# Fitting a nanobody to a DUF4440 protein

A phenylalanine sits on a helix of our target, a DUF4440 domain-containing protein from Chimaeribacter. The site around it includes a loop with valine and proline, and strands bearing both hydrophobic and charged side chains. All structures and binding outcomes here are computer predictions, not measurements.

The target: MQKELARRAERSVMDIHDTIQQIYTLPIDDAQNRVAELMSQFRPDFRMLTSQGSWLSYGQVKRFFKNSAGVQPGLRIEISQCETLAIEGSLVAIRYRETHHAKGAATQRVSVAMIDVSTQPARWRYLQERTFNT

The starting nanobody: QVQLQESGGGLVQAGGSLRLSCAGSGRISRFAIVAWFRQAPGKEREFVSSIQSMNGYTVYRDSVKGRFTIARDNAANAVYLQMNSLKPEDTAVYYCAAYPRGEYEYYWGQGTQVTVSS

The predicted pose of the binder on its target:
Amino acid sequence: MQKELARRAERSVMDIHDTIQQIYTLPIDDAQNRVAELMSQFRPDFRMLTSQGSWLSYGQVKRFFKNSAGVQPGLRIEISQCETLAIEGSLVAIRYRETHHAKGAATQRVSVAMIDVSTQPARWRYLQERTFNT
Amino acid sequence: QVQLQESGGGLVQAGGSLRLSCAGSGRISRFAIVAWFRQAPGKEREFVSSIQSMNGYTVYRDSVKGRFTIARDNAANAVYLQMNSLKPEDTAVYYCAAYPRGEYEYYWGQGTQVTVSS
Repeated sequence: MQKELARRAERSVMDIHDTIQQIYTLPIDDAQNRVAELMSQFRPDFRMLTSQGSWLSYGQVKRFFKNSAGVQPGLRIEISQCETLAIEGSLVAIRYRETHHAKGAATQRVSVAMIDVSTQPARWRYLQERTFNT
Repeated sequence: QVQLQESGGGLVQAGGSLRLSCAGSGRISRFAIVAWFRQAPGKEREFVSSIQSMNGYTVYRDSVKGRFTIARDNAANAVYLQMNSLKPEDTAVYYCAAYPRGEYEYYWGQGTQVTVSS
């Protein structure tokens, strides 16, 4: 039971970032369709704390990705070091590293997410991220 | 707060050229991406071109590829959009947009009108 919930959370981390990579990299019309797919993976009450200390809501995340469609062709997102921190009911807290590779540059982020895995797709409740320079 | 301002729009004959400029109240190099969008009357705003701050990588909408060139000039603290071989279909208000590193919110200019007559 708990191993399956953890696997669902880790798959959700991989799937959401594959969708984000598609938004940035596909032709603009195709990327716009991926924004709807992305937003289906968030709860309406989702909140994110950014590296700059700003809070983002569901609507602000949607607006950001709509404006980001097709703007970074060649971006590759790599997820590593997934670690389940806690499971409470269907809510999984998971930590991971996210590396963005673009044309000889890389940036890294470490994040903690709280993901509700009671549905398919799983839905993100919370994200906190910290960006590092290489 | 960062404010962006476009300039260089105007009226031009088909086949002509214009150069748009985007300048900011702060250092434009602090933005992760600077992009141009355009909006024709009655249509949705659409992406035109972008340039990444760190590596200078550029992206173009297919319909403008080969005709438009985006470039950053750090000494002038500006991003330019050179528009060549203009067509009536390029008529729109052109907007500069950008976001700072580590933020997830685009900042927008007020727009500059480009009108291409046949």

Residues are numbered sequentially along each chain, not by an antibody convention. At the start, the binder's third binding loop, CDR3, sets Tyr99, Tyr104 and Tyr106 against that phenylalanine, target Phe64. CDR1 and CDR2 meet the target loop from Val71 to Pro73. Each trial mutates the parent, meaning the best design so far.

## Trial 1: Glu33, Ile57, Gly101 and Asp104

If the binder takes on glutamate in place of Ile33, isoleucine in place of Tyr57, glycine in place of Arg101 and aspartate in place of Tyr104, its predicted binding is greatly impaired.

The parent's Tyr104 rests against target Met48, Thr50, Leu56 and Phe64 and hydrogen-bonds to Glu129, while its Ile33 covers target Val71. Acids plausibly suit these partly greasy surfaces poorly, but the variant has no reliable pose and no single mutation can be blamed.

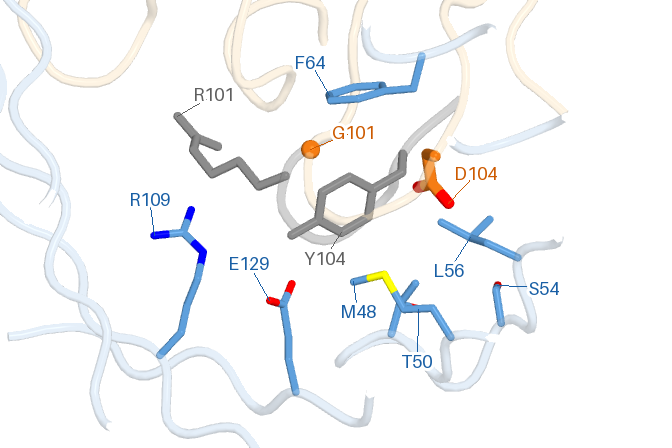
Aspartate in place of Tyr104 and glycine in place of Arg101, overlaid on the parent's pose, with old side chains gray, new ones orange and target residues including Phe64, Arg109 and Glu129 blue. Dashes in these pictures mark polar contacts in a single prediction; the text follows the consensus of the predictions, so the two can differ.

## Trial 2: Trp50

Tryptophan in place of Ser50 is predicted to leave the binder holding less tightly. This CDR2 serine hydrogen-bonds to the backbone of target Val71. The variant cannot be placed with confidence, perhaps because the large ring lacks room so near the target loop.

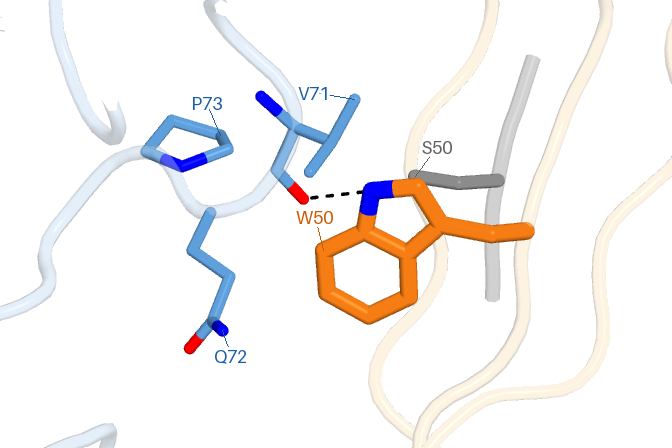
Tryptophan in place of Ser50, beside target Val71, Gln72 and Pro73.

## Trial 3: Met50, Asp59, Val104 and His106

With methionine in place of Ser50, aspartate in place of Val59, valine in place of Tyr104 and histidine in place of Tyr106, computed affinity falls far below the parent's.

Binder Tyr106 normally lies on target Phe64 and hydrogen-bonds to Ser68 and the Asn67 backbone, and binder Val59 touches target Pro73. No dependable pose emerges. Disturbing the helix, strand and loop contacts together is probably too much.

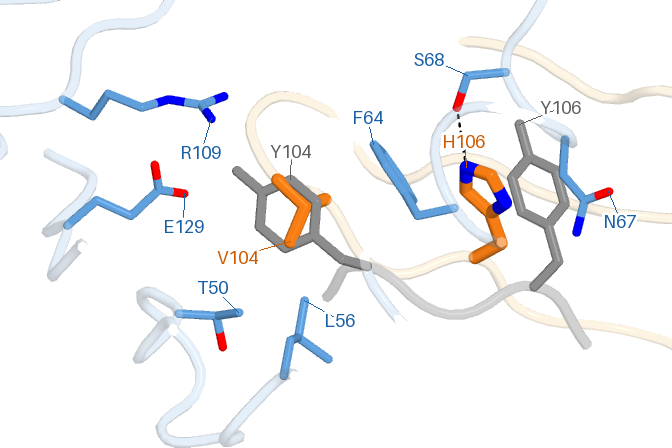
Valine in place of Tyr104 and histidine in place of Tyr106, near target Phe64, Asn67, Ser68 and Glu129.

## Trial 4: Glu101

Glutamate in place of Arg101 goes down as a predicted improvement on the parent. The CDR3 arginine only grazes target Gln52, whereas glutamate forms a salt bridge with target Arg109. Facing that positive charge with a negative one likely explains the gain, and this variant becomes the parent.

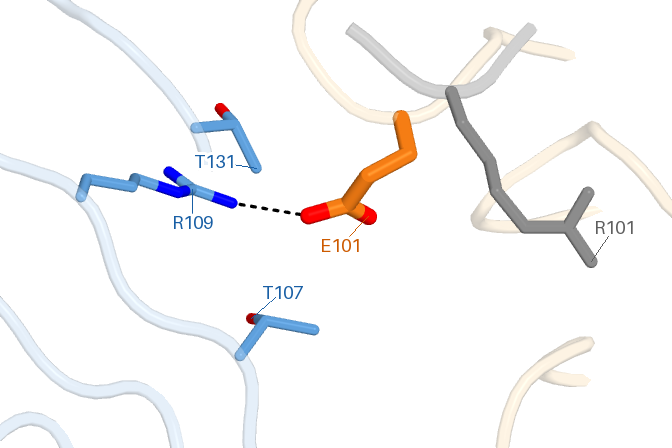
Glutamate in place of Arg101, with target Thr107, Arg109 and Thr131.

## Trial 5: Pro104

For proline in place of Tyr104, the prediction is strongly unfavorable. Besides its hydrophobic contacts, the parent's tyrosine now hydrogen-bonds to target Arg109 as well as Glu129. Proline's side chain cannot make those bonds, and the variant finds no convincing pose. This parent seems to depend heavily on the tyrosine.

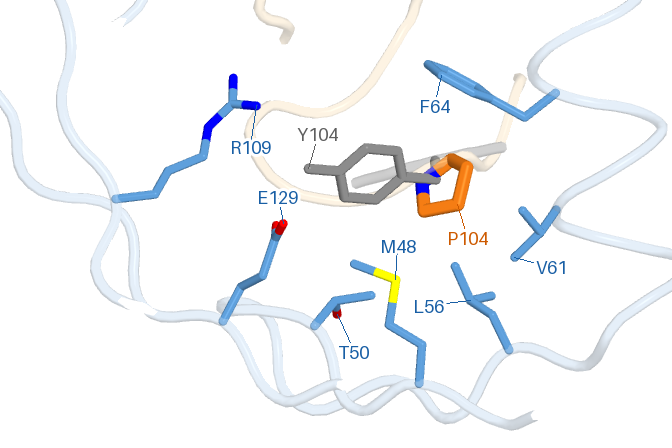
Proline in place of Tyr104, among target Met48, Leu56, Phe64 and Glu129.

## Trial 6: Gln104

If the binder takes glutamine in place of Tyr104, its engagement is expected to weaken, though less than with proline. Glutamine can form hydrogen bonds but has no broad ring to lay against target Met48, Leu56 and Phe64. Without a trustworthy pose, that explanation is tentative.

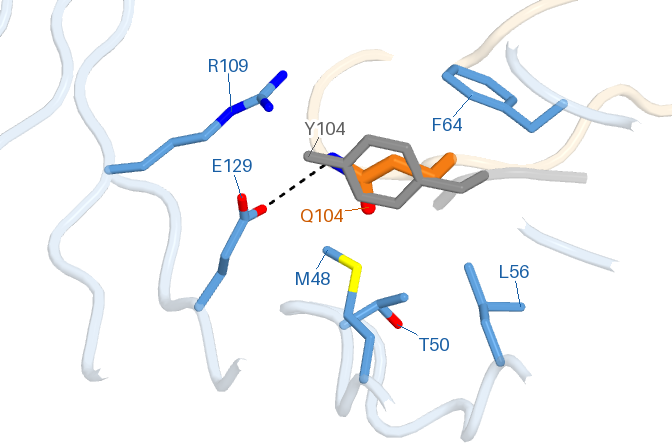
Glutamine in place of Tyr104, with target Met48, Phe64, Arg109 and Glu129.

## Trial 7: Arg57

Arginine in place of Tyr57 leaves the binder with a tighter predicted grip. This CDR2 position stays on target Pro73 and lets go of Lys103. Elsewhere, binder Phe37 reaches target Asn67, binder Val59 meets target Val71, and binder Glu101 hydrogen-bonds to target Thr107. The benefit may therefore come from the whole interface resettling. Arg57 is carried forward.

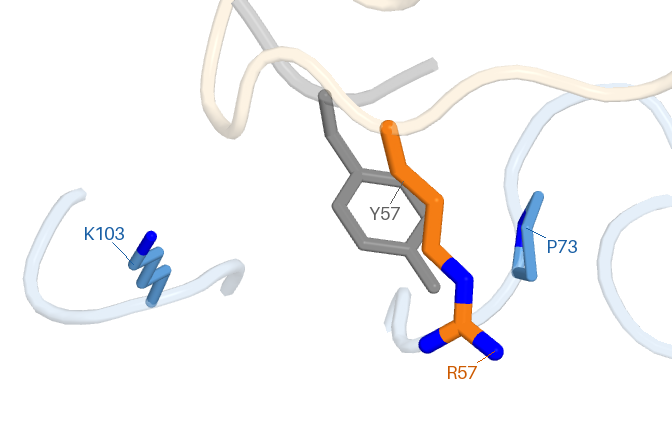
Arginine in place of Tyr57, beside target Pro73 and Lys103.

## Trial 8: Glu52, Leu99, Asn102 and Trp106

With glutamate in place of Gln52, leucine in place of Tyr99, asparagine in place of Gly102 and tryptophan in place of Tyr106, computed affinity improves over the parent.

Where glycine made little contact, Asn102 hydrogen-bonds to target Arg109 and leans on Thr131. Trp106 still covers target Phe64 and Asn67 and bonds to Ser68, though no longer to the Asn67 backbone. Leu99 keeps target Phe64 but drops a hydrogen bond to Gln72, which binder Glu52 still touches.

Binder Trp108 also gains contact with target Asn67, while binder Glu101 loses its salt bridge and its bond to target Thr107. The credit cannot be divided, and all four mutations enter the parent.

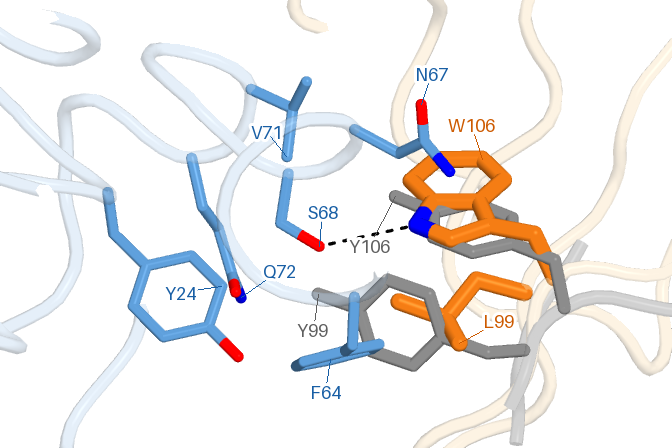
Tryptophan in place of Tyr106 and leucine in place of Tyr99, around target Phe64, Asn67, Ser68 and Gln72.

## Trial 9: Ser54, Thr57, Asp102 and Pro104

Serine in place of Met54, threonine in place of Arg57, aspartate in place of Asn102 and proline in place of Tyr104 register essentially no predicted change, so the parent stays.

Proline, so costly in trial 5, here retains target Met48, Thr50, Leu56 and Phe64 while losing the bonds to Arg109 and Glu129. New hydrogen bonds link binder Ser54 to the target Lys103 backbone, binder Glu52 to target Gln72, and the binder's Glu101 backbone to target Arg109. These, or the mutations inherited since trial 5, may compensate.

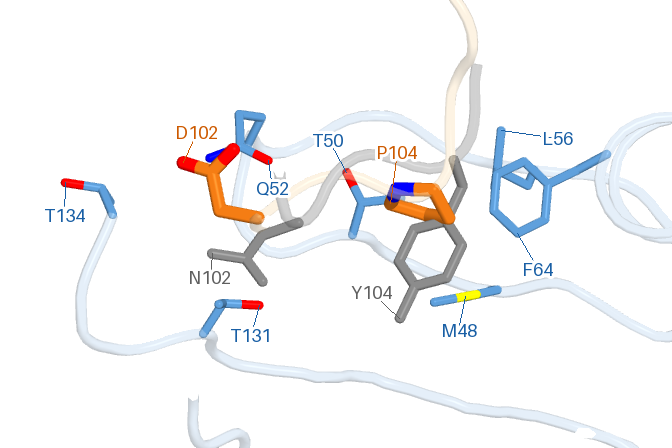
Proline in place of Tyr104 and aspartate in place of Asn102, with target Met48, Leu56, Phe64 and Thr131.

## Trial 10: Tyr102

Tyrosine in place of Asn102 is modelled as unfavorable. The ring lies against target Thr107, Arg109 and Thr131, but the hydrogen bond to Arg109 disappears, and binder Phe37 leaves target Asn67. A well-placed polar group appears to be worth more here than extra bulk.

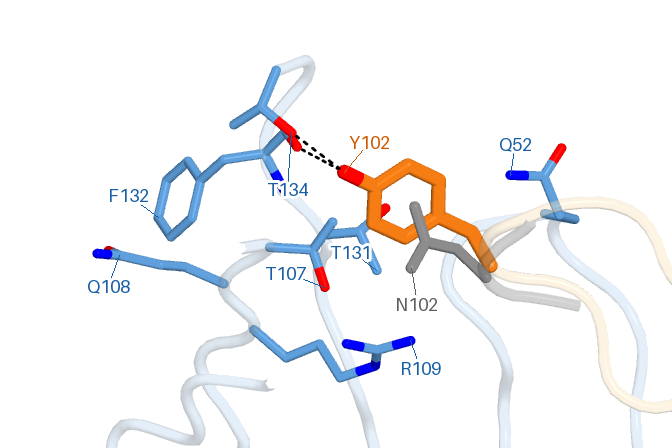
Tyrosine in place of Asn102, near target Thr107, Arg109 and Thr131.

## Trial 11: Met55, Ala99, Val104 and Ile106

If the binder adopts methionine in place of Asn55, alanine in place of Leu99, valine in place of Tyr104 and isoleucine in place of Trp106, its predicted engagement drops sharply.

The parent's Asn55 only brushes target Lys103, but the other three residues all press on target Phe64. Shrinking them together probably strips away that hydrophobic cover, although there is no reliable pose to confirm it.

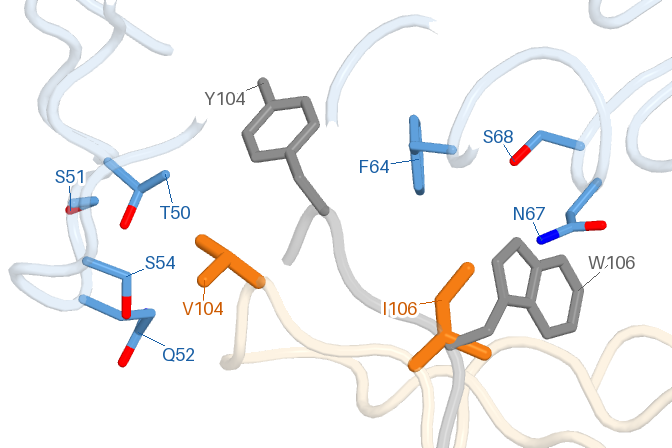
Valine in place of Tyr104 and isoleucine in place of Trp106, overlaid on the parent's pose near target Thr50, Phe64, Asn67 and Ser68.

## Trial 12: Thr52, Trp57, Glu59 and Gln102

Threonine in place of Glu52, tryptophan in place of Arg57, glutamate in place of Val59 and glutamine in place of Asn102 are expected to leave binding much looser.

The parent's Val59 touches target Ile28, Val71 and Pro73, of which glutamate keeps only Pro73. Thr52 nearly loses target Gln72, Trp57 shifts to target Gly74 and Lys103, and Gln102 bonds to target Thr131 instead of Arg109. A charge on the hydrophobic patch is one plausible cause among several.

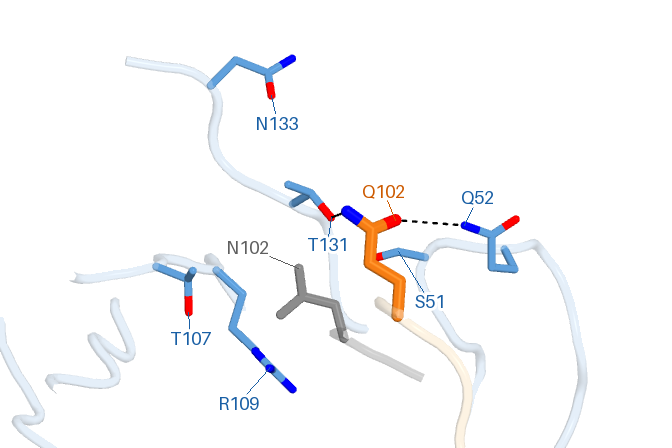
Glutamine in place of Asn102, with target Gln52, Arg109 and Thr131.

## Trial 13: Tyr52, Asn57, Leu59 and Asp101

With tyrosine in place of Glu52, asparagine in place of Arg57, leucine in place of Val59 and aspartate in place of Glu101, computed affinity declines steeply.

Tyr52 adds contact with target Ala102, but Asn57 loses target Pro73 and Leu59 loses target Ile28. The unchanged binder Asn102 also gives up its bond to target Arg109. These scattered losses may add up, though none is tested alone.

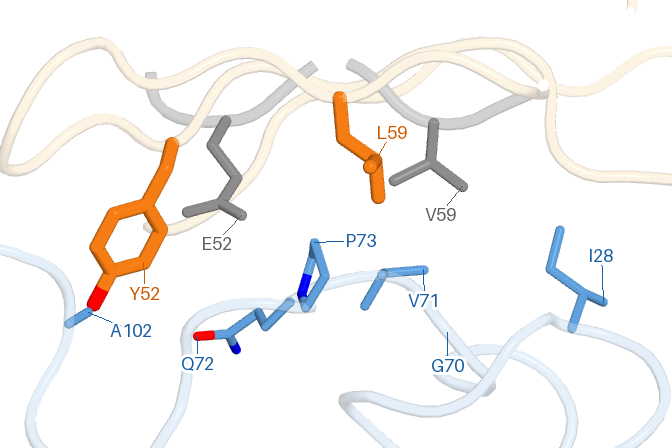
Leucine in place of Val59 and tyrosine in place of Glu52, near target Ile28, Val71, Gln72 and Pro73.

## Trial 14: Leu50

Leucine in place of Ser50 marks a large predicted regression. Serine only skims target Val71 in this parent. Leucine makes fuller contact, but binder Glu52 comes away from target Gln72. Together with trial 2, this suggests that bulk here keeps CDR2 from seating against the loop.

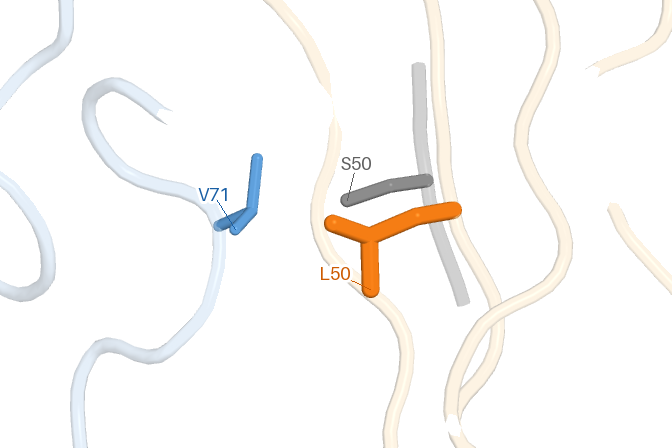
Leucine in place of Ser50, beside target Val71.

## Trial 15: Ala33, Ser54, Asp100 and Thr101

For alanine in place of Ile33, serine in place of Met54, aspartate in place of Pro100 and threonine in place of Glu101, the prediction is favorable.

Thr101 reaches target Tyr24 and uses its own backbone to hydrogen-bond to target Arg109. Ser54 meets target Ala102 instead of Ala105, while Ala33 and Asp100 hardly touch the target.

Along the target loop, Val71 gains contact with binder Ser50, Gln72 with binder Ala32, and the Gly74 backbone bonds to binder Glu52. Smaller side chains may allow a closer fit, although binder Tyr104 loses target Thr50. The mutations are carried forward as a set.

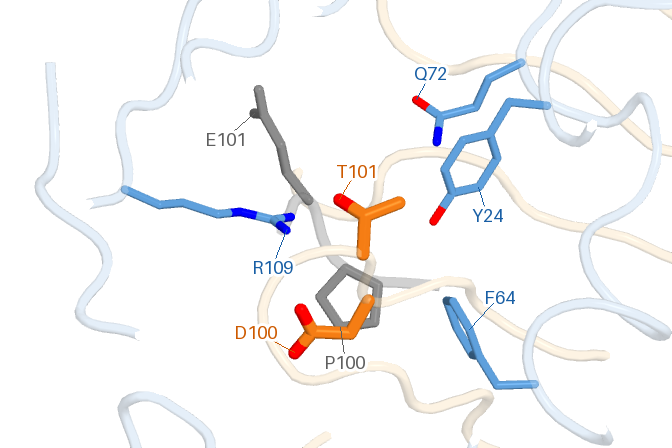
Threonine in place of Glu101 and aspartate in place of Pro100, with the old binder overlaid on the new pose near target Tyr24, Phe64 and Arg109.

## Trial 16: Gln32

If the binder takes glutamine in place of Ala32, its predicted engagement is about the same. Either CDR1 side chain rests on target Gln72, so the extra length seems to add little, and the parent keeps alanine.

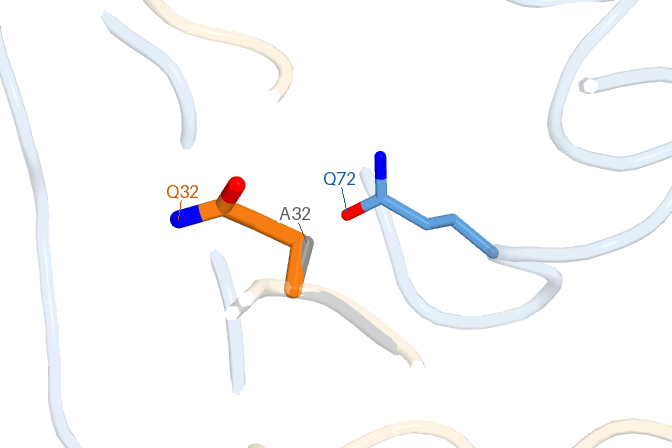
Glutamine in place of Ala32, beside target Gln72.

## What this target wants

The best design comes from trial 15, with a confidently modelled interface and far better predicted binding than the start. It carries Ala33, Glu52, Ser54, Arg57, Leu99, Asp100, Thr101, Asn102 and Trp106.

Its sequence: QVQLQESGGGLVQAGGSLRLSCAGSGRISRFAAVAWFRQAPGKEREFVSSIESSNGRTVYRDSVKGRFTIARDNAANAVYLQMNSLKPEDTAVYYCAALDTNEYEWYWGQGTQVTVSS

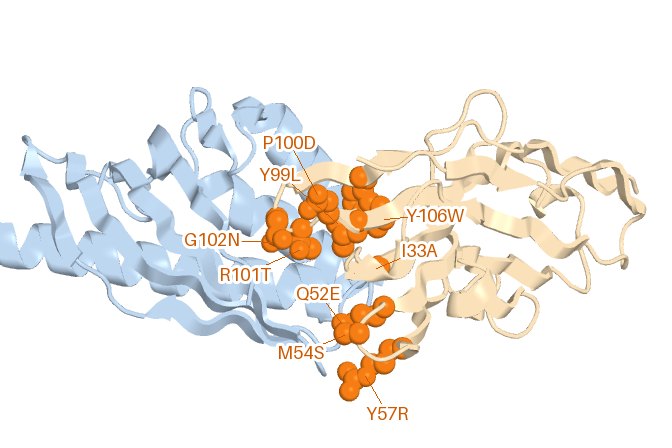
The final complex, with the target pale blue, the binder pale orange and side chains that differ from the start as orange spheres.

The predictions favor substantial hydrophobic side chains around target Phe64, supplied by binder Leu99, Tyr104 and Trp106. The aromatics also provide hydrogen bonds, Tyr104 to target Arg109 and Glu129, and Trp106 to target Ser68. Target Arg109 is well served by compact polar partners, such as binder Asn102 and either glutamate or the backbone at position 101.

Along the target loop, the favored binder has a small serine at 50, a glutamate at 52 reaching the loop's backbone, an arginine at 57 against target Pro73, and a valine at 59 that joins framework Phe47 on target Ile28.

The predictions argue against bulk at binder position 50, tyrosine at 102 and shrinking the CDR3 hydrophobic residues together. Less certainly, they disfavor an acid at 59. Tyr104 is safest kept, since its replacement breaks even only once, in an improved parent and alongside other mutations.